Designing a minibinder against bleomycin resistance protein

A tryptophan on a beta strand is the landmark of this site on the bacterial bleomycin resistance protein, with a histidine and several phenylalanines nearby. The binding effects described here, like the structures, come from computation rather than laboratory measurement.

Target sequence: MPLSEQRVIPALRITDYERSKAYYLDTLGFAVAWEHQFEANFPVFMSVVREGMQIYLTQHSGDCQAGSLVHFVIHDVDAWHKEFRDRGAKVTEAPNDDLGFRNMTITDPDGNQLRLMEPSSKED

Starting binder, 93 residues: GFDSALNPGLIRLKVKLEVRSAKGKYTMTGESQVAAMDDIEEMVRPVIIILAKLNAEEIEKGPLDILVKVYDGKKLVYEAPARLLSAKQRAAQ

Computed backbone of the complex, before any changes:
Amino acid sequence: MPLSEQRVIPALRITDYERSKAYYLDTLGFAVAWEHQFEANFPVFMSVVREGMQIYLTQHSGDCQAGSLVHFVIHDVDAWHKEFRDRGAKVTEAPNDDLGFRNMTITDPDGNQLRLMEPSSKED
Amino acid sequence: GFDSALNPGLIRLKVKLEVRSAKGKYTMTGESQVAAMDDIEEMVRPVIIILAKLNAEEIEKGPLDILVKVYDGKKLVYEAPARLLSAKQRAAQ
């Protein structure tokens, strides 16, 4: 039976569980939806969520490579920027208008990029 | 397991995979945390894929039949079968 709605959950490679969990939770304000580990010191696989954004974070080397880019369409990029700066996030592209969108880019400890974008009020 | 990084609002679960292969039977266990019981079904899919990657050579010798069990303490809260096939085995169907 075909899906009537499609959903994408990006997976991003992380190399240090404690560092990445602290960044996504404490700095970026995500919460853990679930996580799994087979044995002590085994790679962790986790799902983090915030306000409709969902990301898989994986330590398994075979899943994906670090340095990926994901886009999220959100409301009020400037408010997100203020919160992220106040929490110490690595903002690698401050809010700016480009091709009808207002965008900003956050980079995580493994070089993965989160680009937050909203339609500009001047969408011409 | 998960150390002090555990979130206080999460439900701690034990995952048990009962595996049957051409070589015999074994059990693989893991620790999980979920925000809600409804998250278990989503969590199990990547867990099964991880098992497949860890056992790729064994799957080439024959299918793996898996019974996934998830426990909250002693209580079984989720159970489902899965079957892992190699690409060659899937193409032969």
């Amino acid at each position: 039976m075909p899906l009537s709605e499609q959903r994408v959950i990006p997976a991003l490679r992380i190399t240090d569980y404690e560092r990445s969990k602290a960044y996504y939770l404490d700095t970026l304000g995500f919460a853990v939806a679930w996580e799994h580990q087979f044995e002590a010191n085994f790679p962790v696989f986790m799902s983090v969520v915030r306000e409709g954004m969902q990301i898989y974070l994986t330590q398994h080397s075979g899943d994906c490579q670090a340095g990926s880019l994901v886009h999220f369409v959100i409301h009020d990029v400037d408010a997100w920027h203020k919160e992220f700066r106040d929490r110490g996030a690595k903002v690698t592209e401050a809010p700016n208008d480009d091709l009808g969108f207002r965008n900003m880019t956050i980079t995580d400890p493994d070089g993965n990029q989160l680009r937050l974008m909203e339609p500009s009020s001047k969408e011409d | 397991g998960f150390d002090s990084a555990l979130n206080p609002g999460l439900i701690r679960l034990k995952v048990k995979l009962e595996v049957r292969s051409a070589k015999g039977k074994y059990t693989m266990t893991g620790e999980s945390q979920v925000a809600a019981m409804d998250d278990i079904e989503e969590m199990v899919r990547p867990v099964i894929i991880i098992l497949a990657k860890l056992n790729a050579e064994e799957i080439e010798k024959g299918p793996l039949d898996i019974l996934v069990k998830v426990y909250d303490g002693k209580k079984l809260v989720y159970e489902a079968p899965a079957r892992l096939l190699s690409a060659k085995q899937r193409a032969a169907q």

The binder pairs its second strand with the target strand carrying Trp34 and His36, and lays its first helix across the target's Trp34, Phe38 and Phe45. Mutations always refer to the binder, and each variant is made from, and compared with, the best design so far.

Problem: Could you tell me whether the Ala5Leu, Thr29Gln and Gly30Gln variant is predicted to lose or gain affinity?

Solution: It loses a great deal of predicted affinity and is dropped. Gln30 adds hydrogen bonds to the target's His36 and Phe38, but the binder's Leu17 leaves Phe38, and its Phe2 leaves Tyr17. Leu5 and Gln29 make no lasting contact. Replacing a tiny glycine may crowd the interface, though no mutation is isolated.

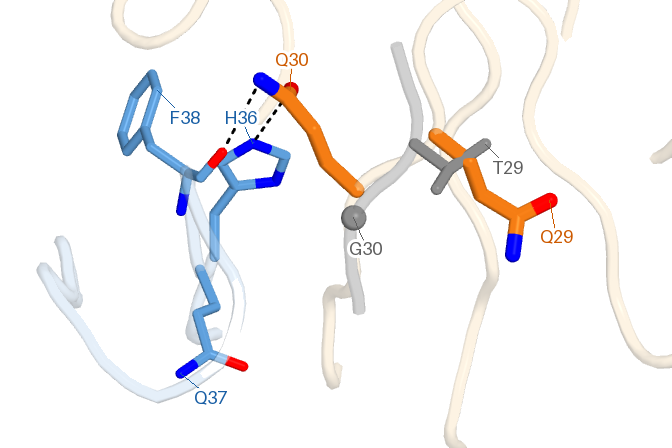
Gly30Gln and Thr29Gln by the target's His36, Gln37 and Phe38, with old side chains gray, new ones orange and target residues blue. Here and below, any dashes link polar atoms that lie close in one sampled model; only those that persist from model to model count as bonds in the text.

Problem: Do Phe2Arg, Ser32Asn and Val47Ile compromise predicted binding?

Solution: Yes, they compromise it in the model, and none is kept. The binder's Phe2 rests against the target's Tyr17, Val44 and residues 35 to 37, whereas Arg2 finds no stable partner. Asn32 and Ile47 preserve their predecessors' contacts, although the binder's Val15 leaves the target's His36. The charged arginine is one plausible cause.

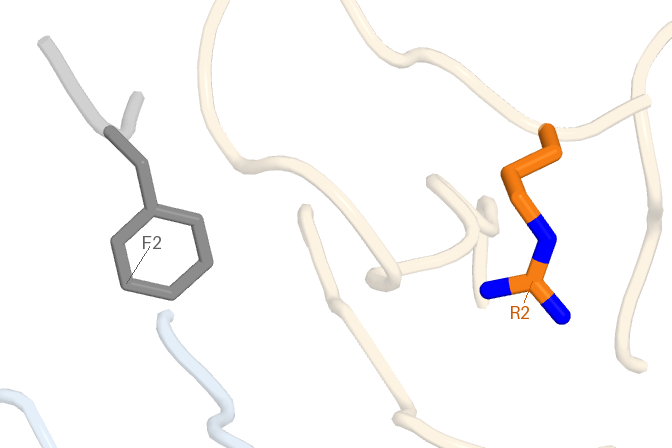
Phe2Arg, with the old binder overlaid on the new pose and no target residue near enough to draw.

Problem: Give a verdict on Met43Val: tighter, looser or the same predicted binding?

Solution: Much looser, by prediction, so methionine stays. In the binder's helix, Met43 lies against the target's Trp34 and His36; with valine, no reliable complex emerges. A short, branched side chain probably cannot fill the same space, and it also suits a helix less well.

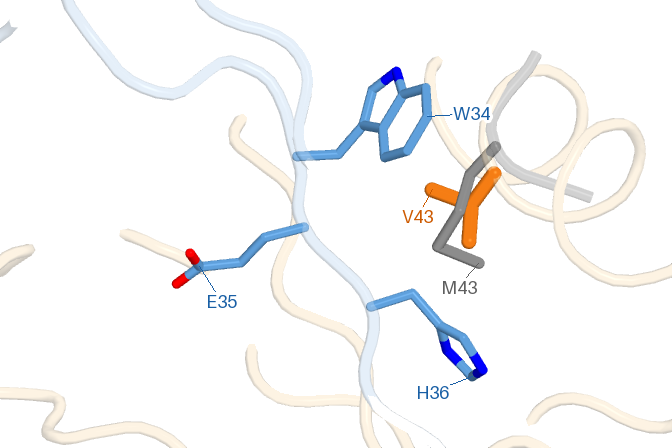
Met43Val beside the target's Trp34, Glu35 and His36.

Problem: How is Glu31Lys expected to affect this binder?

Solution: It probably outperforms the starting design, and becomes the best design so far. Either residue pairs its backbone with the target's Gln37. With lysine, the binder's Thr29 also pairs with the target's Glu39, and its Met28 reaches Phe42. Removing a negative charge near Glu39 may let the strand settle closer.

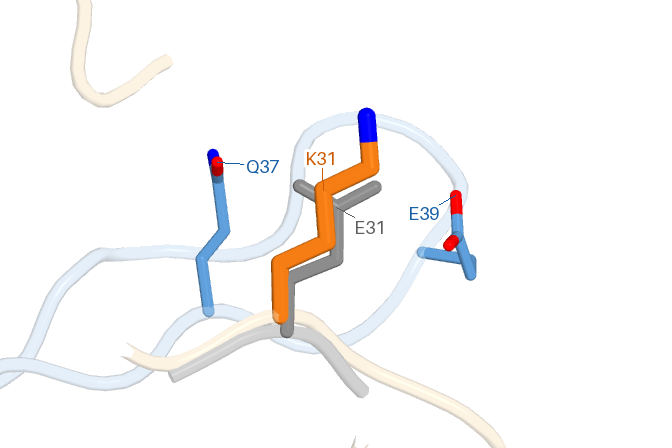
Glu31Lys with the target's Gln37 and Glu39.

Problem: In the model, does Asn7Gln improve binding, or is it a liability?

Solution: Neither; it is predicted to be neutral and is not adopted. Asn7, in a binder loop, touches the target's Val32, while the longer glutamine makes no lasting contact. That touch seems to matter little.

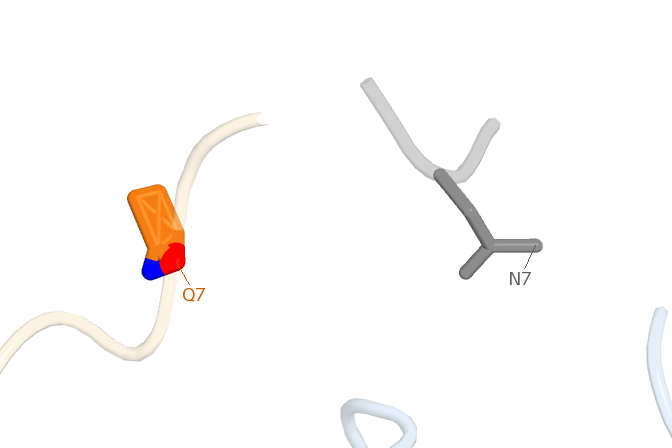
Asn7Gln, with the old binder superimposed on the new pose and no target residue within drawing range.

Problem: Would you say the Lys53Ser variant loses or gains predicted affinity?

Solution: Predicted affinity falls sharply, so lysine stays. Lys53, on the binder's helix, forms a salt bridge with the target's Asp63. Serine only touches the target's His60, and the binder's Thr29 and Met43 lose contacts too. A long, positive side chain appears to suit this acidic spot.

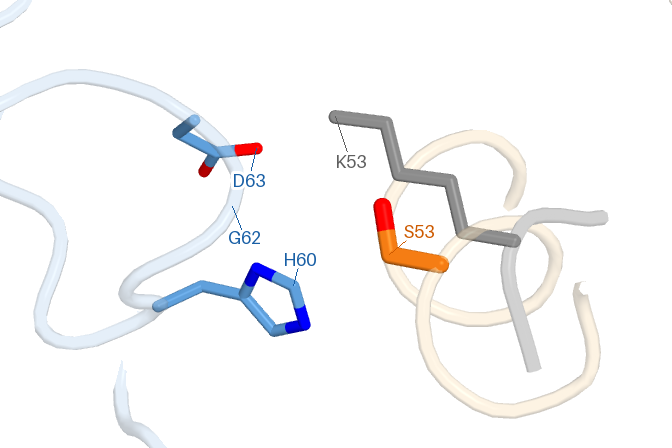
Lys53Ser near the target's His60, Gly62 and Asp63.

Problem: Do Gly30Gln, Ala35Gln and Ile50Leu compromise modelled binding?

Solution: Yes, severely, in the model, and they are discarded. Beforehand, the binder's Ala35 pairs with the target's Ala33, and its Ile50 sits against Phe38, Phe45 and His60. The variant has no dependable pose to inspect. Gly30Gln has now featured in two large losses, but never alone.

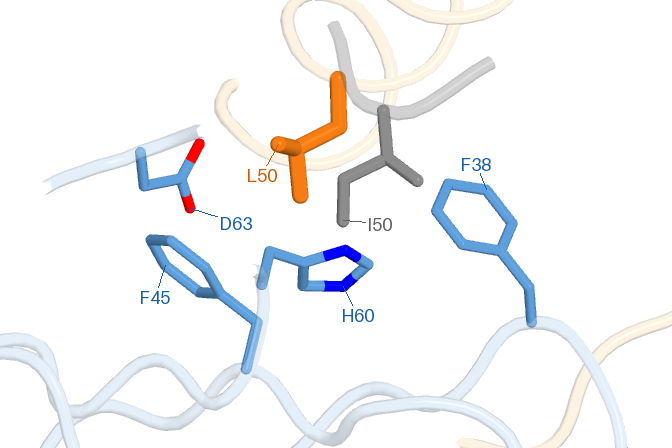
Ile50Leu among the target's Phe38, Phe45, His60 and Asp63.

Problem: What is the verdict on Leu10Arg with Lys53Glu: tighter, looser or unchanged in the prediction?

Solution: Far looser, as computed, and neither is kept. No convincing pose is found. Arginine replaces a leucine resting on the target's hydrophobic Val32, and glutamate puts a negative charge where lysine paired with the target's Asp63. Either could be responsible.

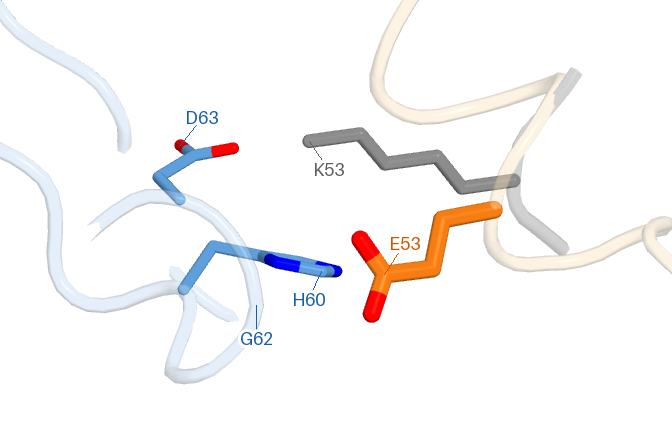
Lys53Glu by the target's His60, Gly62 and Asp63.

Problem: Evaluate the predicted effect of Asp39Ser.

Solution: It probably underperforms the best design so far, so aspartate stays. Asp39, in the binder's helix, leans on the target's Trp34, which serine only grazes. The binder's Glu42 also loses its hydrogen bond to that ring. Serine may be too short to support this cluster.

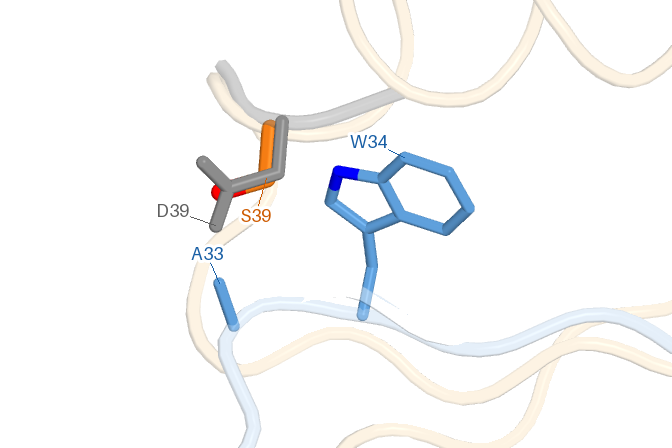
Asp39Ser next to the target's Ala33 and Trp34.

Problem: Do Phe2Leu and Pro46Ile improve predicted binding, or are they a liability?

Solution: They improve it in the model, and both are carried forward. Leu2 gives up the target's Tyr17 but gains a backbone hydrogen bond to Gln37. Ile46 retains proline's contacts with the target's Trp34 and Phe45 and adds Tyr56. Isoleucine may fill this aromatic patch better and steady the helix, but the credit belongs to the pair.

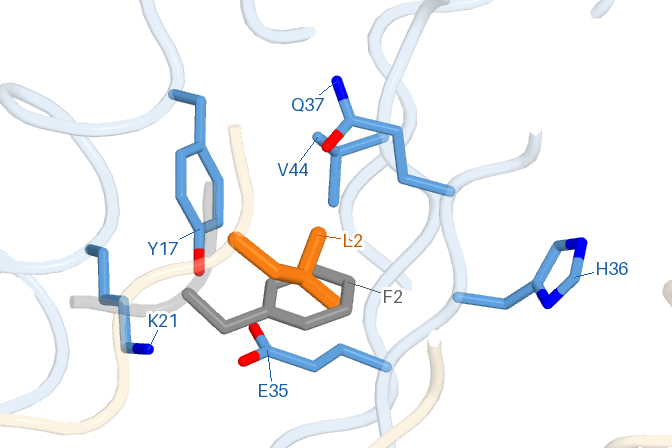
Phe2Leu among the target's Tyr17, Lys21, Glu35, His36, Gln37 and Val44.

Problem: Could you say whether Leu2Ile, Asp3Asn and Leu54Gly bring a loss or gain in predicted affinity?

Solution: Neither gain nor loss is predicted, and they are left behind. Ile2 loses leucine's hold on the target's Val44 and residues 35 to 37, Gly54 gives up the target's Phe38, and position 3 stays unengaged. The contacts do not explain why this costs so little.

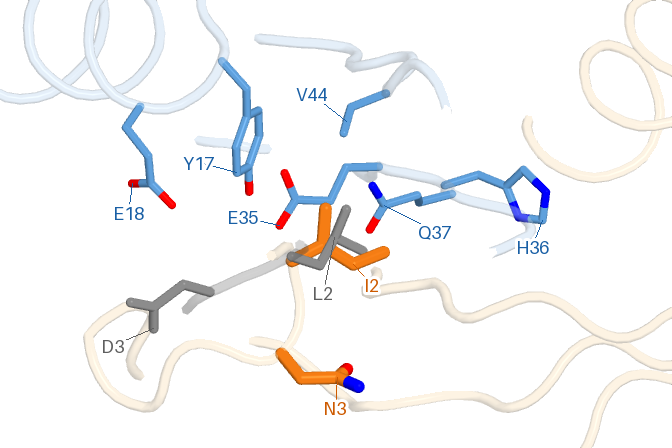
Leu2Ile and Asp3Asn near the target's Tyr17, Glu18, Glu35, His36, Gln37 and Val44.

Problem: Is binding expected to be compromised by Asn7Gly, Leu10Ala and Val34Glu?

Solution: Yes, a large loss is predicted, and none is retained. Gly7 loses asparagine's hydrogen bond to the target's Lys21, Ala10 no longer reaches its Val32, and the binder's Glu34 abandons the target's Trp34. The whole binder shifts. A charge replacing valine against tryptophan is a likely contributor, though untested alone.

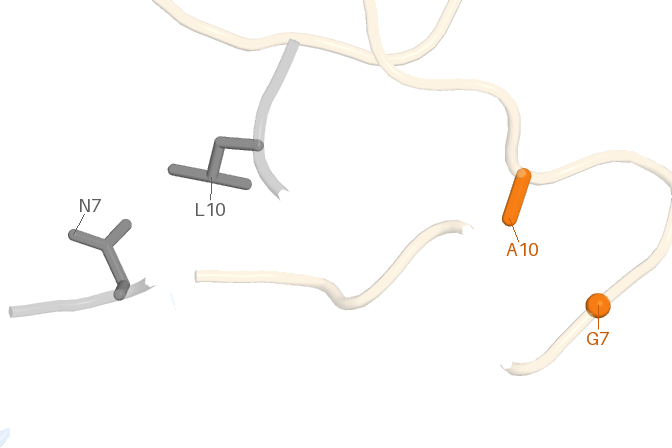
Asn7Gly and Leu10Ala, with the old binder overlaid on the new pose and no target residue close enough to show.

Problem: Give a verdict on Lys23Ala, Lys31Pro and Asp39Asn: is modelled binding tighter, looser or the same?

Solution: About the same in the model, so nothing changes. Position 23 makes no lasting contact either way. Pro31 keeps the backbone pairing with the target's Gln37, and Asn39, similar in size to aspartate, stays on its Trp34. The binder's Lys53 loses its salt bridge, perhaps offset by new contacts from binder residues 2, 28 and 30.

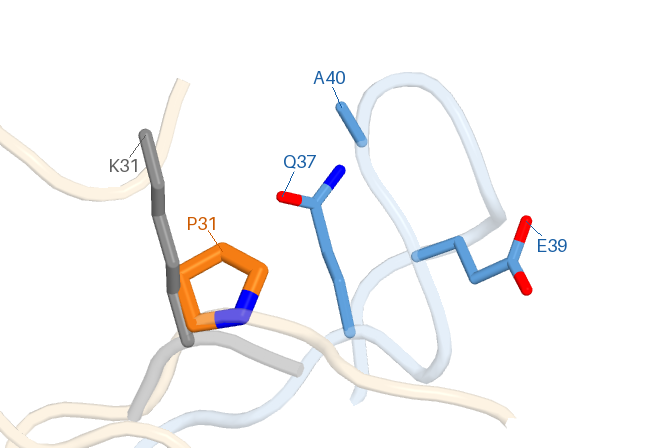
Lys31Pro beside the target's Gln37, Glu39 and Ala40.

Problem: How are Ala35Glu, Glu42Gln and Leu54Val expected to affect the binder?

Solution: The variant probably underperforms the best design so far and is set aside. The binder's Gln42 keeps hydrogen bonds to the target's Trp34, Gln54 and Tyr56, but cannot form glutamate's salt bridge with Arg7. Its Val54 and Ile50 lose the target's Phe38, while position 35 keeps its contacts. Lost charge pairing, lost packing or both may be responsible.

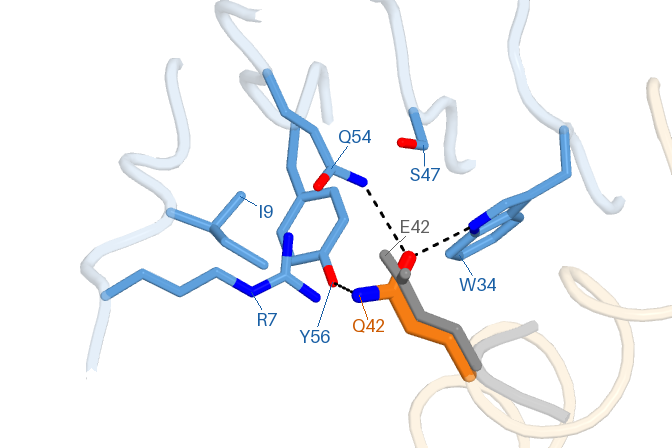
Glu42Gln among the target's Arg7, Ile9, Trp34, Ser47, Gln54 and Tyr56.

Problem: Does Gly1Asn improve computed binding, or is it a liability?

Solution: Neither; the prediction is neutral, and glycine stays. Both residues, at the binder's very tip, merely brush the target around Tyr17 and Gln37. The binder's Asn7 loses its hydrogen bond to the target's Lys21 without evident cost.

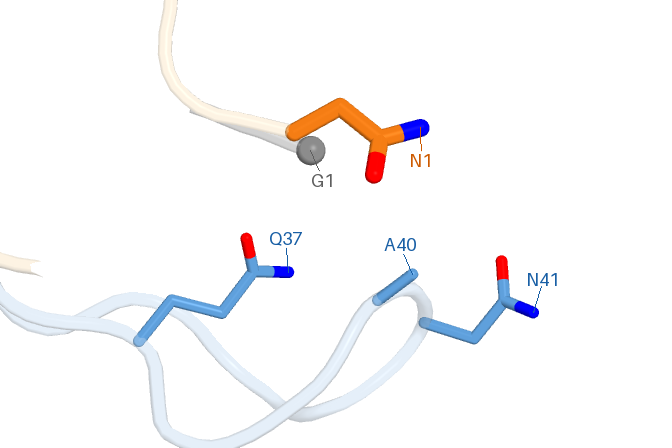
Gly1Asn near the target's Gln37, Ala40 and Asn41.

Problem: Could you tell me whether the Gly1Asn, Gln33Asn and Leu51Phe variant loses or gains predicted affinity?

Solution: It gains predicted affinity, and all three are carried forward. Asn33 keeps glutamine's hydrogen bonds to the target's Glu35 and adds packing there. Phe51 just reaches the target's Phe38, and the binder's Leu2 regains Tyr17. Since Gly1Asn is neutral alone, the benefit probably involves a snugger residue 33, a larger residue 51 or both.

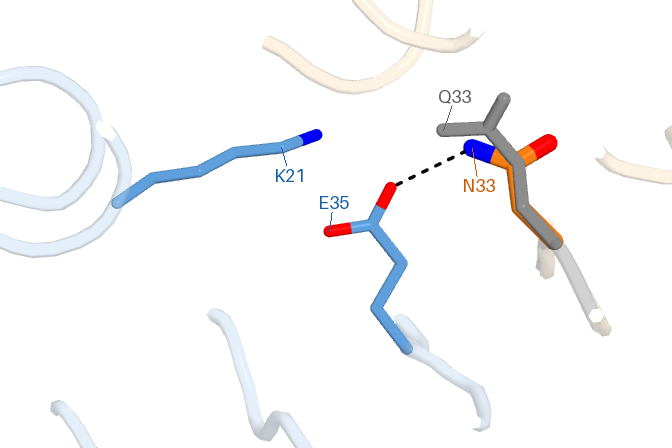
Gln33Asn with the target's Lys21 and Glu35.

Problem: Do Lys31Met and Ile50Glu compromise predicted binding?

Solution: No, they roughly match the best design so far in the model, and are not adopted. Met31 keeps the backbone pairing with the target's Gln37. Glu50 retains isoleucine's packing but brings a like charge near the target's Asp63. New contacts with the target's Phe38 and Glu39 may compensate.

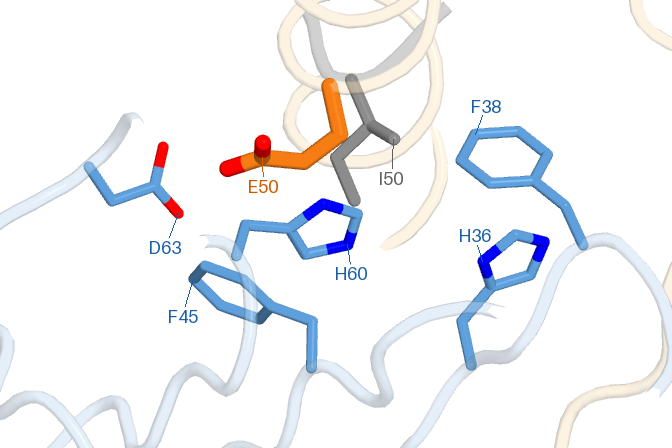
Ile50Glu among the target's His36, Phe38, Phe45, His60 and Asp63.

Problem: What is the verdict on Asn7Ser: tighter, looser or the same predicted binding?

Solution: Essentially the same, as computed, so asparagine stays. Asn7 now hydrogen bonds to the target's Lys21 and Glu35, while serine keeps only Lys21. As with glutamine, this loop position seems forgiving.

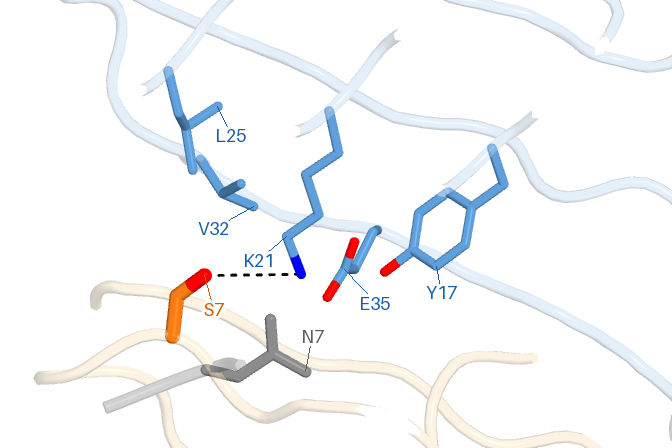
Asn7Ser by the target's Tyr17, Lys21, Leu25, Val32 and Glu35.

Problem: Evaluate the predicted effect of Leu2Val, Met28Val and Thr29Leu.

Solution: The variant probably matches the best design so far and is not kept. The smaller Val2 loses the target's Tyr17 and His36 but holds Glu35, Gln37 and Val44. Val28 still meets the target's Phe38, which position 29 only skims. Smaller hydrophobic residues seem adequate at 2 and 28.

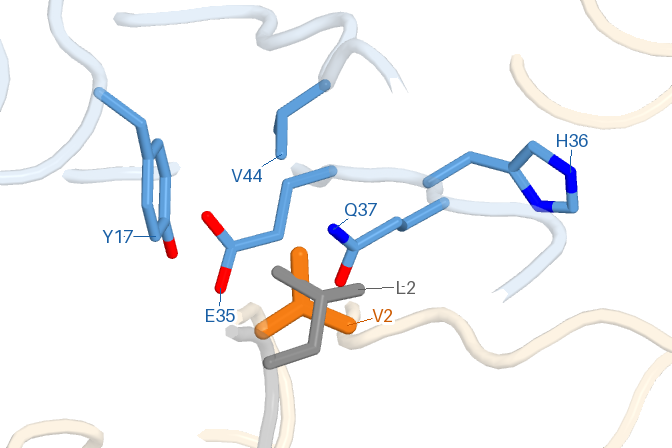
Leu2Val near the target's Tyr17, Glu35, His36, Gln37 and Val44.

The overall best design carries Gly1Asn, Phe2Leu, Glu31Lys, Gln33Asn, Pro46Ile and Leu51Phe. It is predicted to bind far better than the starting design, with a confidently modelled interface.

Final sequence: NLDSALNPGLIRLKVKLEVRSAKGKYTMTGKSNVAAMDDIEEMVRIVIIIFAKLNAEEIEKGPLDILVKVYDGKKLVYEAPARLLSAKQRAAQ

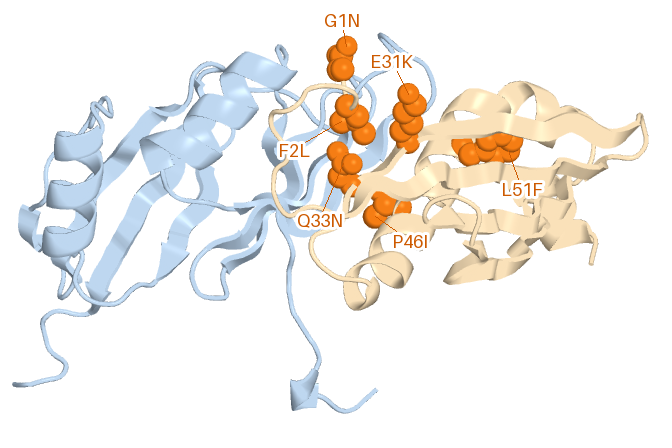
The whole final complex, with the target pale blue, the binder pale orange and side chains that differ from the start as orange spheres.

The predictions favor a binder that pairs its backbone with the target's Ala33, Glu35 and Gln37 and covers the neighboring aromatic rings. Around the target's Trp34, they favor the binder's long Met43, hydrophobic Val34 and Ile46, and aspartate or asparagine at 39. Binder residues 17, 28, 47 and 50 cover the target's Phe38. Among polar binder residues, the models favor Glu42 facing the target's Trp34, Gln54 and Tyr56, Asn33 by its Glu35, Lys53 near its Asp63, and a non-acidic residue at 31. Binder positions 1 and 7 appear tolerant.

The clearest things to avoid, in these predictions, are valine at binder position 43 and serine at 39 or 53. Glutamine at 30, glutamate at 34 or 53, and arginine at 2 or 10 also warrant caution, though each is seen only alongside other mutations.